Client: A methionine stands out in a loop of this site, beside a beta sheet. The target is the endoribonuclease YbeY from Candidatus Omnitrophota.

Target sequence: MKIDIQNLQNIEKIDKNKIIECAGHVLKAMAEDDAELSLVLVNDMYIRNLNWKYRQKNSATDVLAFPMRDSRRLSGSILGDVVISVETAKREAKKRKKDFQEEFNLYFVHGILHLLGYDDEKPRARKKMKTKEKELMESLCNSRVS

Starting minibinder: SKEEEKAKKELKEFLKKNKGKPPDELKKLFLEFLEKHRKNKRFLIDYIREKLGPGVPFFAAFFNVDEVIKALD

Predicted complex (target, then binder):
């Protein structure tokens, strides 16, 4: 596994070891042990600008994924990019009275699943993706308890 | 090294040749290019990231190949 982390925000202190641990857990569970991905950590304004520039959507978002795998190509260790608004994660964690790292991990798991070809546009696909997210989050939490 | 400089040159030629292609086709062709240059795969990825600068999602750049070409010049 290889993960490139670019931290472009100072809103929240980032624990890179926890990010690497989360990615390793998810990729192992998905049988993608040799995968490579990039993670970019930004604020709300920055991710909104990326969403507009590369997705032609002028709206706030919490996670962007730029998959390298296309719908017809299956091989290759390079998954793509995940972009997370740390500002949104911090705000939502406070709102829900949750640990920041737990909210962040949910966004990261969501992004990785998009890189692996999951989508959330159609109801059946969305349910499949949410089920896998819940599975991965529960197993991640259990490994940390022990 | 000479192999690294040759790989950079071939990368620039690859991007110029495939300029204007749809992002999904570019991604496929780029993965094939990296496989052809397996020995220099990591070097080429790091080179592109360095030239794009911080905050540019590496694979989002396939939606604007002109930006990548300009950064490599």
């Amino acid at each position: 596994m290889k993960i490139d982390i670019q931290n472009l925000q100072n809103i929240e202190k980032i624990d890179k070891n926890k990010i690497i641990e989360c990615a390793g857990h998810v990729l192992k569970a998905m049988a993608e042990d040799d995968a490579e991905l990039s993670l970019v950590l930004v604020n709300d304004m920055y991710i909104r600008n990326l969403n507009w520039k590369y997705r032609q959507k002028n709206s706030a978002t919490d996670v962007l994924a730029f998959p390298m795998r296309d719908s017809r190509r299956l091989s290759g260790s390079i998954l793509g990019d995940v972009v997370i608004s740390v500002e949104t994660a911090k705000r939502e964690a406070k709102k829900r009275k949750k640990d920041f790292q737990e909210e962040f991990n949910l966004y990261f798991v969501h992004g990785i699943l998009h890189l692996l070809g999951y989508d959330d546009e159609k109801p059946r696909a969305r349910k499949k993706m949410k089920t896998k997210e819940k599975e991965l989050m529960e197993s991640l939490c259990n490994s940390r308890v022990s | 090294s000479k192999e690294e400089e040759k790989a950079k040159k071939e990368l620039k030629e690859f991007l110029k040749k495939n300029k204007g292609k749809p992002p999904d086709e570019l991604k496929k062709l780029f993965l094939e290019f990296l496989e052809k240059h397996r020995k220099n795969k990591r070097f080429l990825i790091d080179y592109i990231r360095e030239k794009l600068g911080p905050g540019v999602p590496f694979f989002a750049a396939f939606f604007n190949v002109d930006e990548v070409i300009k950064a490599l010049d």

Consultant: That methionine is the target's M68, which meets the binder's K27, F30, L31, F59 and F62. Every structure and binding effect here is a computed prediction, not a measurement.

Client: Taking the starting binder as the incumbent, tell me what L31→Q with P54→G does to predicted affinity.

Consultant: Leaves it about unchanged. In the binder's second helix, glutamine lies against the target's M68 as leucine did. Loop position 54 only grazes the target's L8 and Y46 with either residue. Neither substitution is kept.

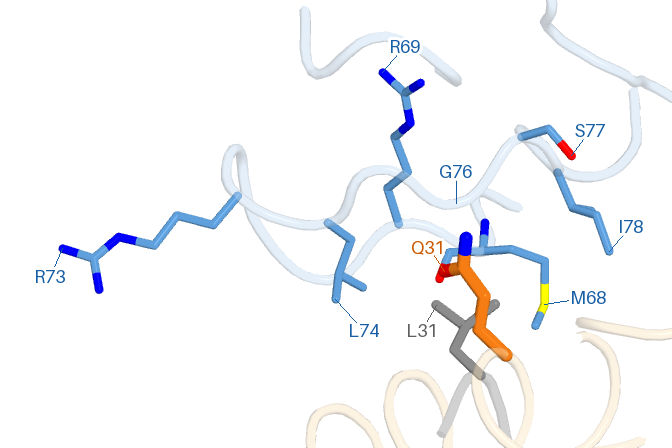
L31→Q near the target's M68 and I78, with the old side chain gray, the new one orange and target residues blue. The close-ups each come from a single predicted structure, whose polar contacts are dashed; some don't hold up in repeat predictions, and the text doesn't count them.

Client: Compare the F59→I, A61→P candidate with the incumbent: which is predicted to bind more tightly?

Consultant: Neither; they look equivalent. Both positions are in the fourth helix. Isoleucine keeps the target's M68 and trades I78 and G80 for F66, while proline settles against the target's Y54. Gains and losses may cancel, and the incumbent stays.

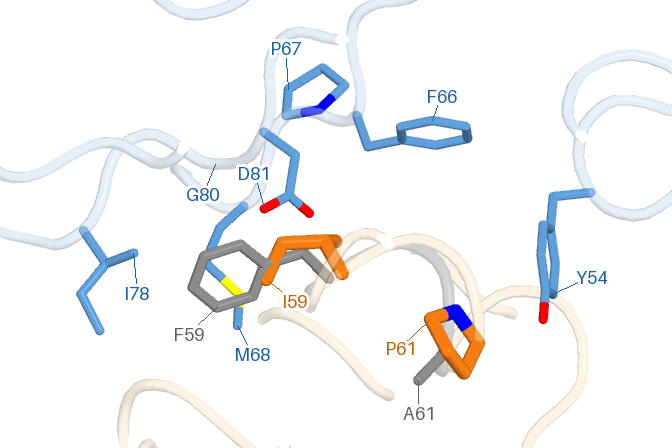
F59→I and A61→P with the target's Y54, F66, M68 and I78.

Client: Would L31→Q with R49→K make a stronger or a weaker candidate?

Consultant: Stronger, the predictions suggest. This time Q31 also hydrogen-bonds to the backbone of the target's M68, which leucine's side chain cannot do. In the third helix, K49 retains the salt bridge to the target's D4 but packs less against it. The new hydrogen bond is a plausible cause, though the substitutions come together. Both enter the incumbent.

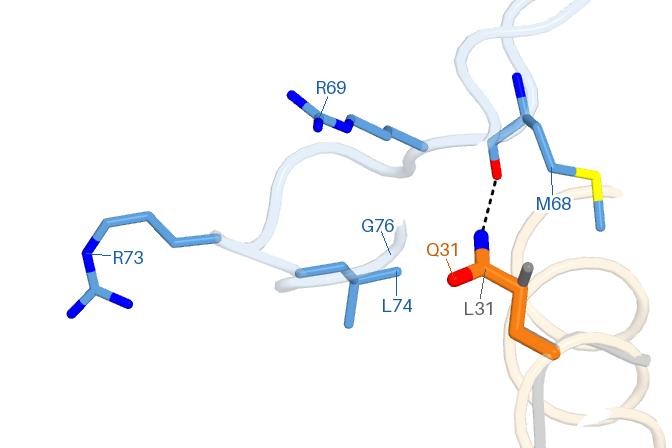
L31→Q beside the target's M68 and R69.

Client: Is the predicted effect of A60→P on affinity positive, negative, or null?

Consultant: Negative. In the fourth helix, A60 now touches the target's Y54 and F66 and makes a backbone hydrogen bond to its D81. Proline keeps the aromatic contacts but has no amide hydrogen to donate, and losing that bond probably explains the drop. Alanine stays.

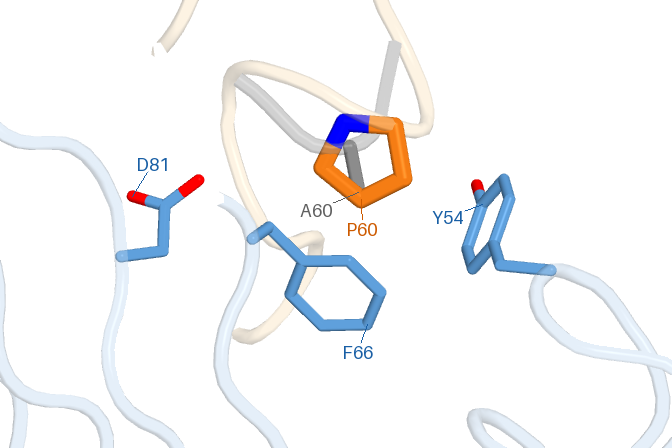
A60→P with the target's Y54, F66 and D81.

Client: Would the L34→G, K41→V candidate be expected to bind less well than the incumbent?

Consultant: Yes, less well. L34 in the second helix skims the target's I78, and K41 in the third rests against it. The candidate cannot be placed reliably, so its contacts are unknown. Glycine may loosen the helix, and valine lacks lysine's reach and charge. Both are dropped.

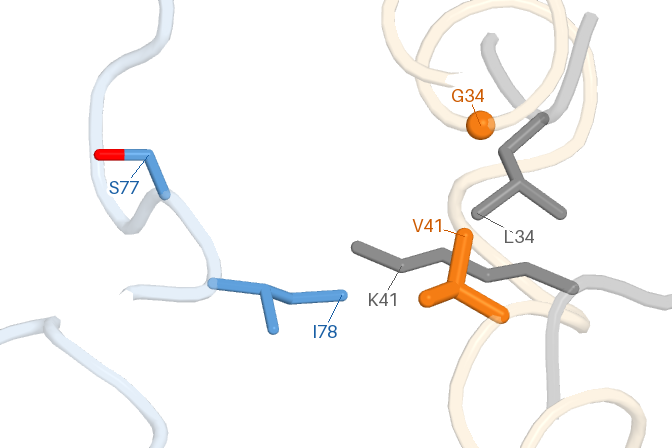
K41→V and L34→G near the target's S77 and I78.

Client: Up, down, or flat: how does F58→M with F59→Y affect modelled binding?

Consultant: Up. Both fourth-helix positions keep their backbone hydrogen bonds to the target's D81. Tyrosine preserves phenylalanine's contacts, including the target's M68, I78 and G80, and also reaches S38, a polar neighbor that may suit its hydroxyl. The binder's Q31 gains a bond to the target's S77 backbone. The pair joins the incumbent, with the credit undivided.

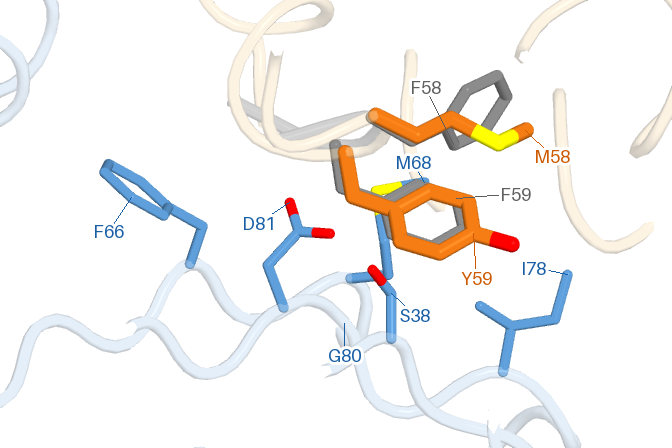
F59→Y and F58→M with the target's S38, M68, I78 and D81.

Client: Tell me what K49→R does to predicted affinity.

Consultant: Raises it, and arginine is kept. Either residue lies against the target's D4 and forms a salt bridge, though arginine's broad guanidinium may hold the carboxylate better. The binder's R42 now bridges to D4 too. This hints that the earlier gain owed more to Q31 than to K49.

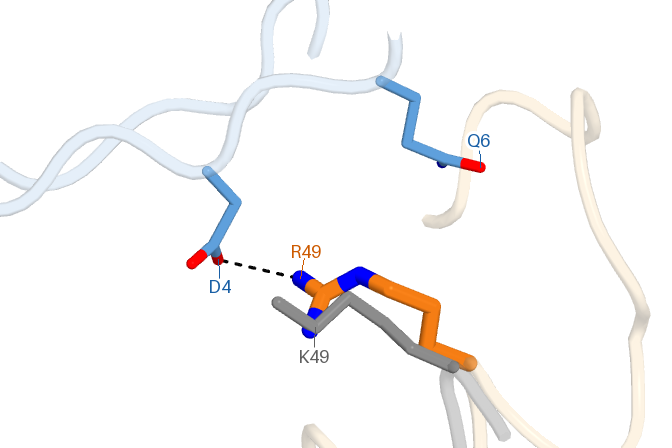
K49→R beside the target's D4 and Q6.

Client: Which is modelled to bind more tightly, the F30→Y, K41→E candidate or the incumbent?

Consultant: The incumbent, which stays. In the second helix, tyrosine meets the target's M68 as phenylalanine did. K41, however, has a salt bridge to the target's E36, a hydrogen bond to S77 and contact with I78, whereas glutamate only brushes I78. Charge reversal is the likelier culprit, though it isn't isolated.

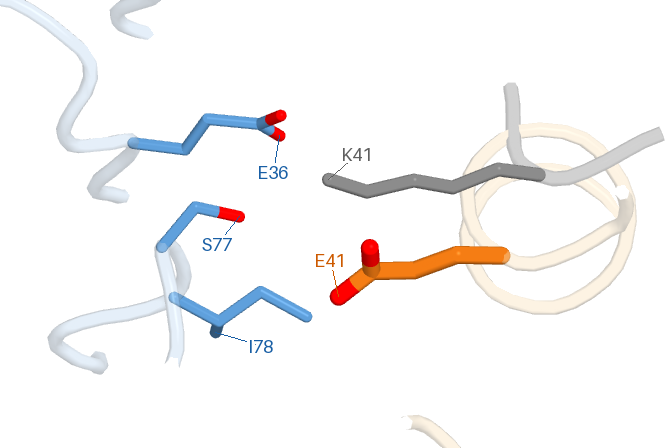
K41→E with the target's E36, S77 and I78.

Client: Would Q31→L with P57→K be a stronger or a weaker candidate?

Consultant: Much weaker, by prediction. Q31 bonds to the target's backbone at M68, S77 and I78, while leucine merely leans on M68. P57, in the loop before the fourth helix, nestles among the target's L50, F66, D81 and V83. Lysine abandons that largely hydrophobic hollow, and the binder shifts. Either loss could matter, and neither substitution is kept.

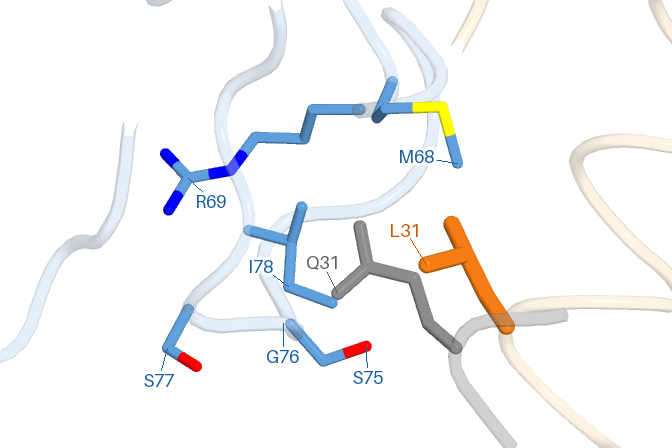
Q31→L near the target's M68, S77 and I78.

Client: Is the computed effect of K27→W with E67→D positive, negative, or null?

Consultant: Strongly negative. In the second helix, K27 hydrogen-bonds to the backbone of the target's P67. Tryptophan instead engages the target's Y54 and F66, and the binder repositions. In the fifth helix, the shorter aspartate loses E67's salt bridge to the target's K53 and hydrogen bond to Y54. The added aromatic contact apparently cannot replace those polar links, so the incumbent stands.

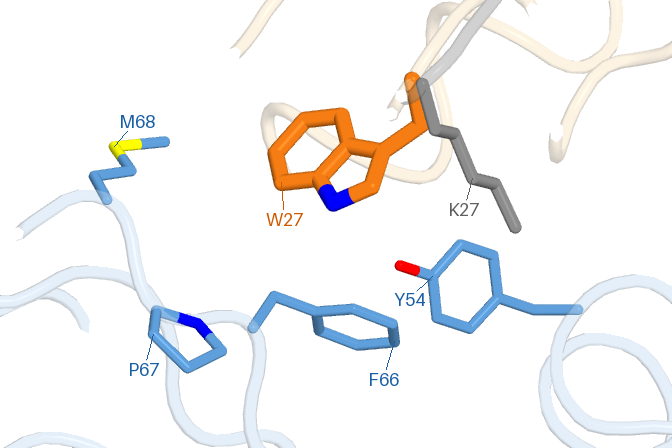
K27→W with the target's Y54, F66, P67 and M68, the old binder laid onto the new pose.

Client: Would M58→F be expected to bind less well than the incumbent?

Consultant: Yes, less well, so methionine stays. The backbone bond to the target's D81 survives, and the position's own contacts don't explain the decline. The binder's F30 loses the target's M68, and Y59 loses S38, so flexible methionine may help nearby residues settle. It probably contributed to the earlier paired gain.

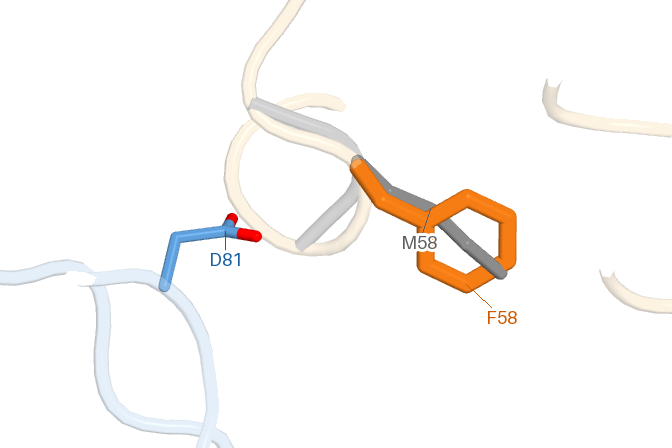
M58→F beside the target's D81.

Client: Up, down, or flat for predicted binding with Q31→E?

Consultant: Sharply down. Glutamate has nearly the same shape, but its charged side chain cannot donate hydrogen bonds. The backbone bonds to the target's M68, S77 and I78 vanish, and the binder shifts. E31 bonds to the backbone of the target's D70 but sits near its negative charge. This loop seems to prefer a neutral amide, and glutamine remains.

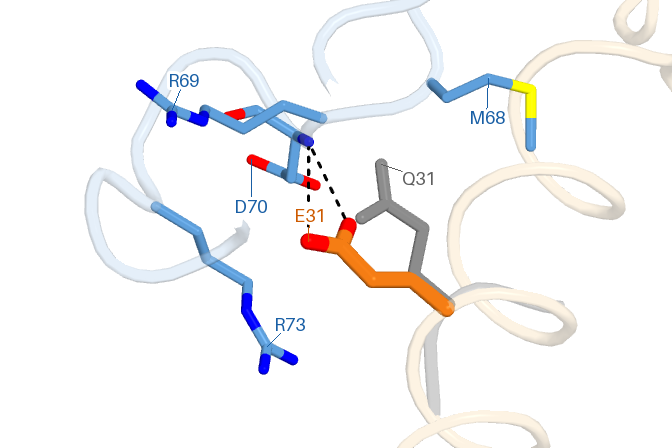
Q31→E with the target's M68, R69 and D70, the old binder laid onto the new pose.

Client: Tell me what F62→L does to computed affinity.

Consultant: Raises it. F62, in the fourth helix, touches the target's M68, yet leucine has no persistent target contact. Elsewhere the binder's R49 gains the target's Q6, and P57 gains Y54. The smaller side chain may let the binder seat better, but the contacts leave the cause open. Leucine is carried forward.

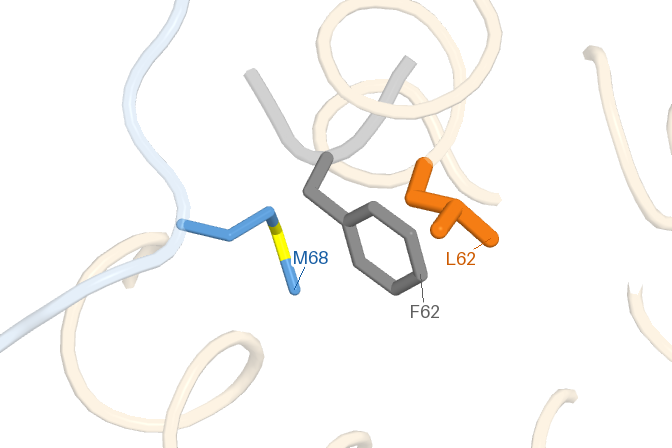
F62→L near the target's M68.

Client: Compare the R49→E, A60→N candidate with the incumbent: which has the tighter predicted binding?

Consultant: The incumbent, by a wide margin. Asparagine retains alanine's contacts with the target's Y54, F66 and D81. Glutamate replaces R49's salt bridge with a like charge beside the target's D4, so repulsion is the main suspect. Both are discarded.

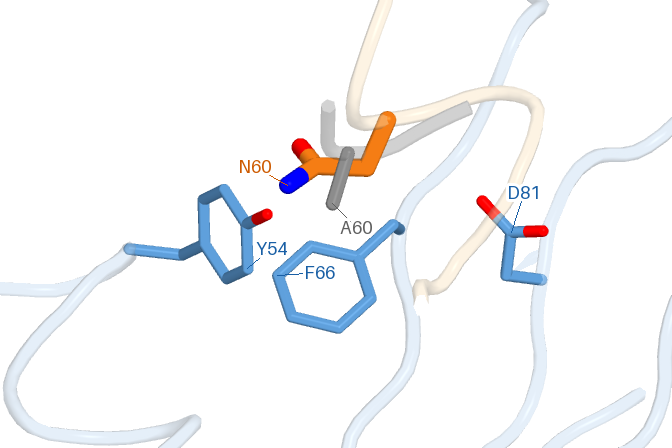
A60→N with the target's Y54, F66 and D81.

Client: Would A60→K make a stronger or a weaker candidate?

Consultant: Neither; it is predicted to be equivalent. Lysine still meets the target's Y54 and F66 and keeps the backbone bond to D81. Together with the proline result, that suggests the backbone amide matters more here than side-chain size. Alanine remains.

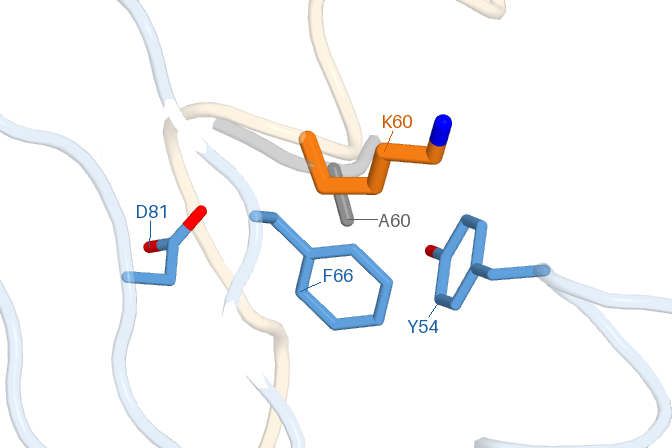
A60→K with the target's Y54, F66 and D81.

Client: Is the modelled effect of R42→A positive, negative, or null?

Consultant: Negative. From the third helix, R42 forms salt bridges to the target's D4 and E36, while alanine holds no lasting contact. Those attractions seem to outweigh arginine's closeness to the target's positive K2, and it stays.

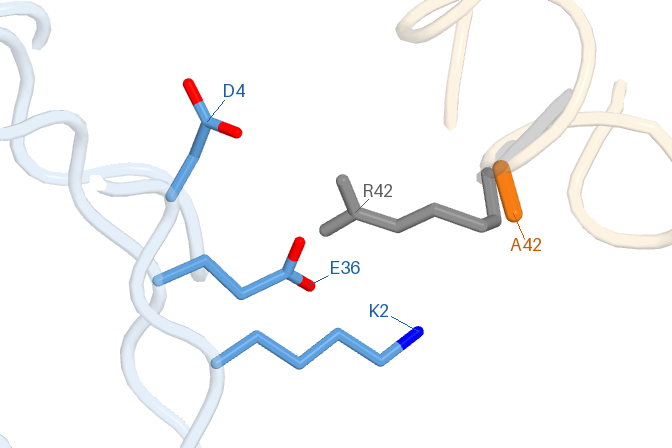
R42→A with the target's K2, D4 and E36.

Client: Which design comes out best overall?

Consultant: The one carrying L31→Q, F58→M, F59→Y and F62→L. It is predicted to bind far better than the start, with a confidently modelled interface.

Final sequence: SKEEEKAKKELKEFLKKNKGKPPDELKKLFQEFLEKHRKNKRFLIDYIREKLGPGVPMYAALFNVDEVIKALD

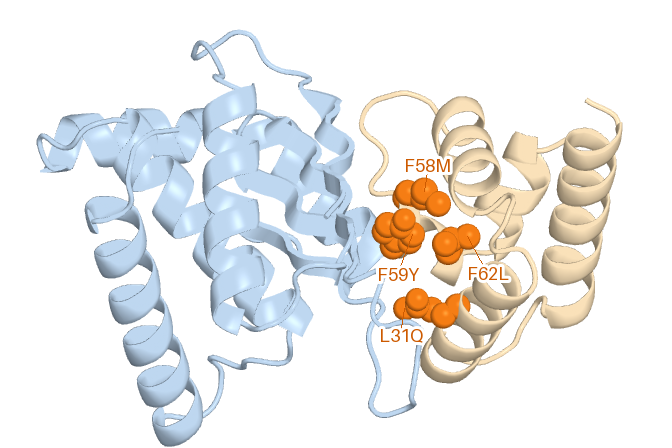
The whole final complex, with the target pale blue, the binder pale orange and side chains that differ from the start as orange spheres.

Client: So what does this target want from a binder?

Consultant: The predictions favor positive side chains at binder positions 41, 42 and 49, facing the target's D4 and E36, with arginine over lysine at 49. They favor a neutral amide at 31 for the backbone of the target's M68 loop, methionine at 58 and leucine at 62. Binder positions 58 to 60 bond to the target's D81 through their backbone, and 60 tolerates lysine as well as alanine.

The best model also has the binder's P57 in the hydrophobic hollow, Y59 across the target's M68 and I78, and K27 and E67 making polar links, though these are only varied in pairs. The predictions argue against proline at 60, stripping the charge from 42, and glutamate at 31 or, with less certainty, at 41 and 49.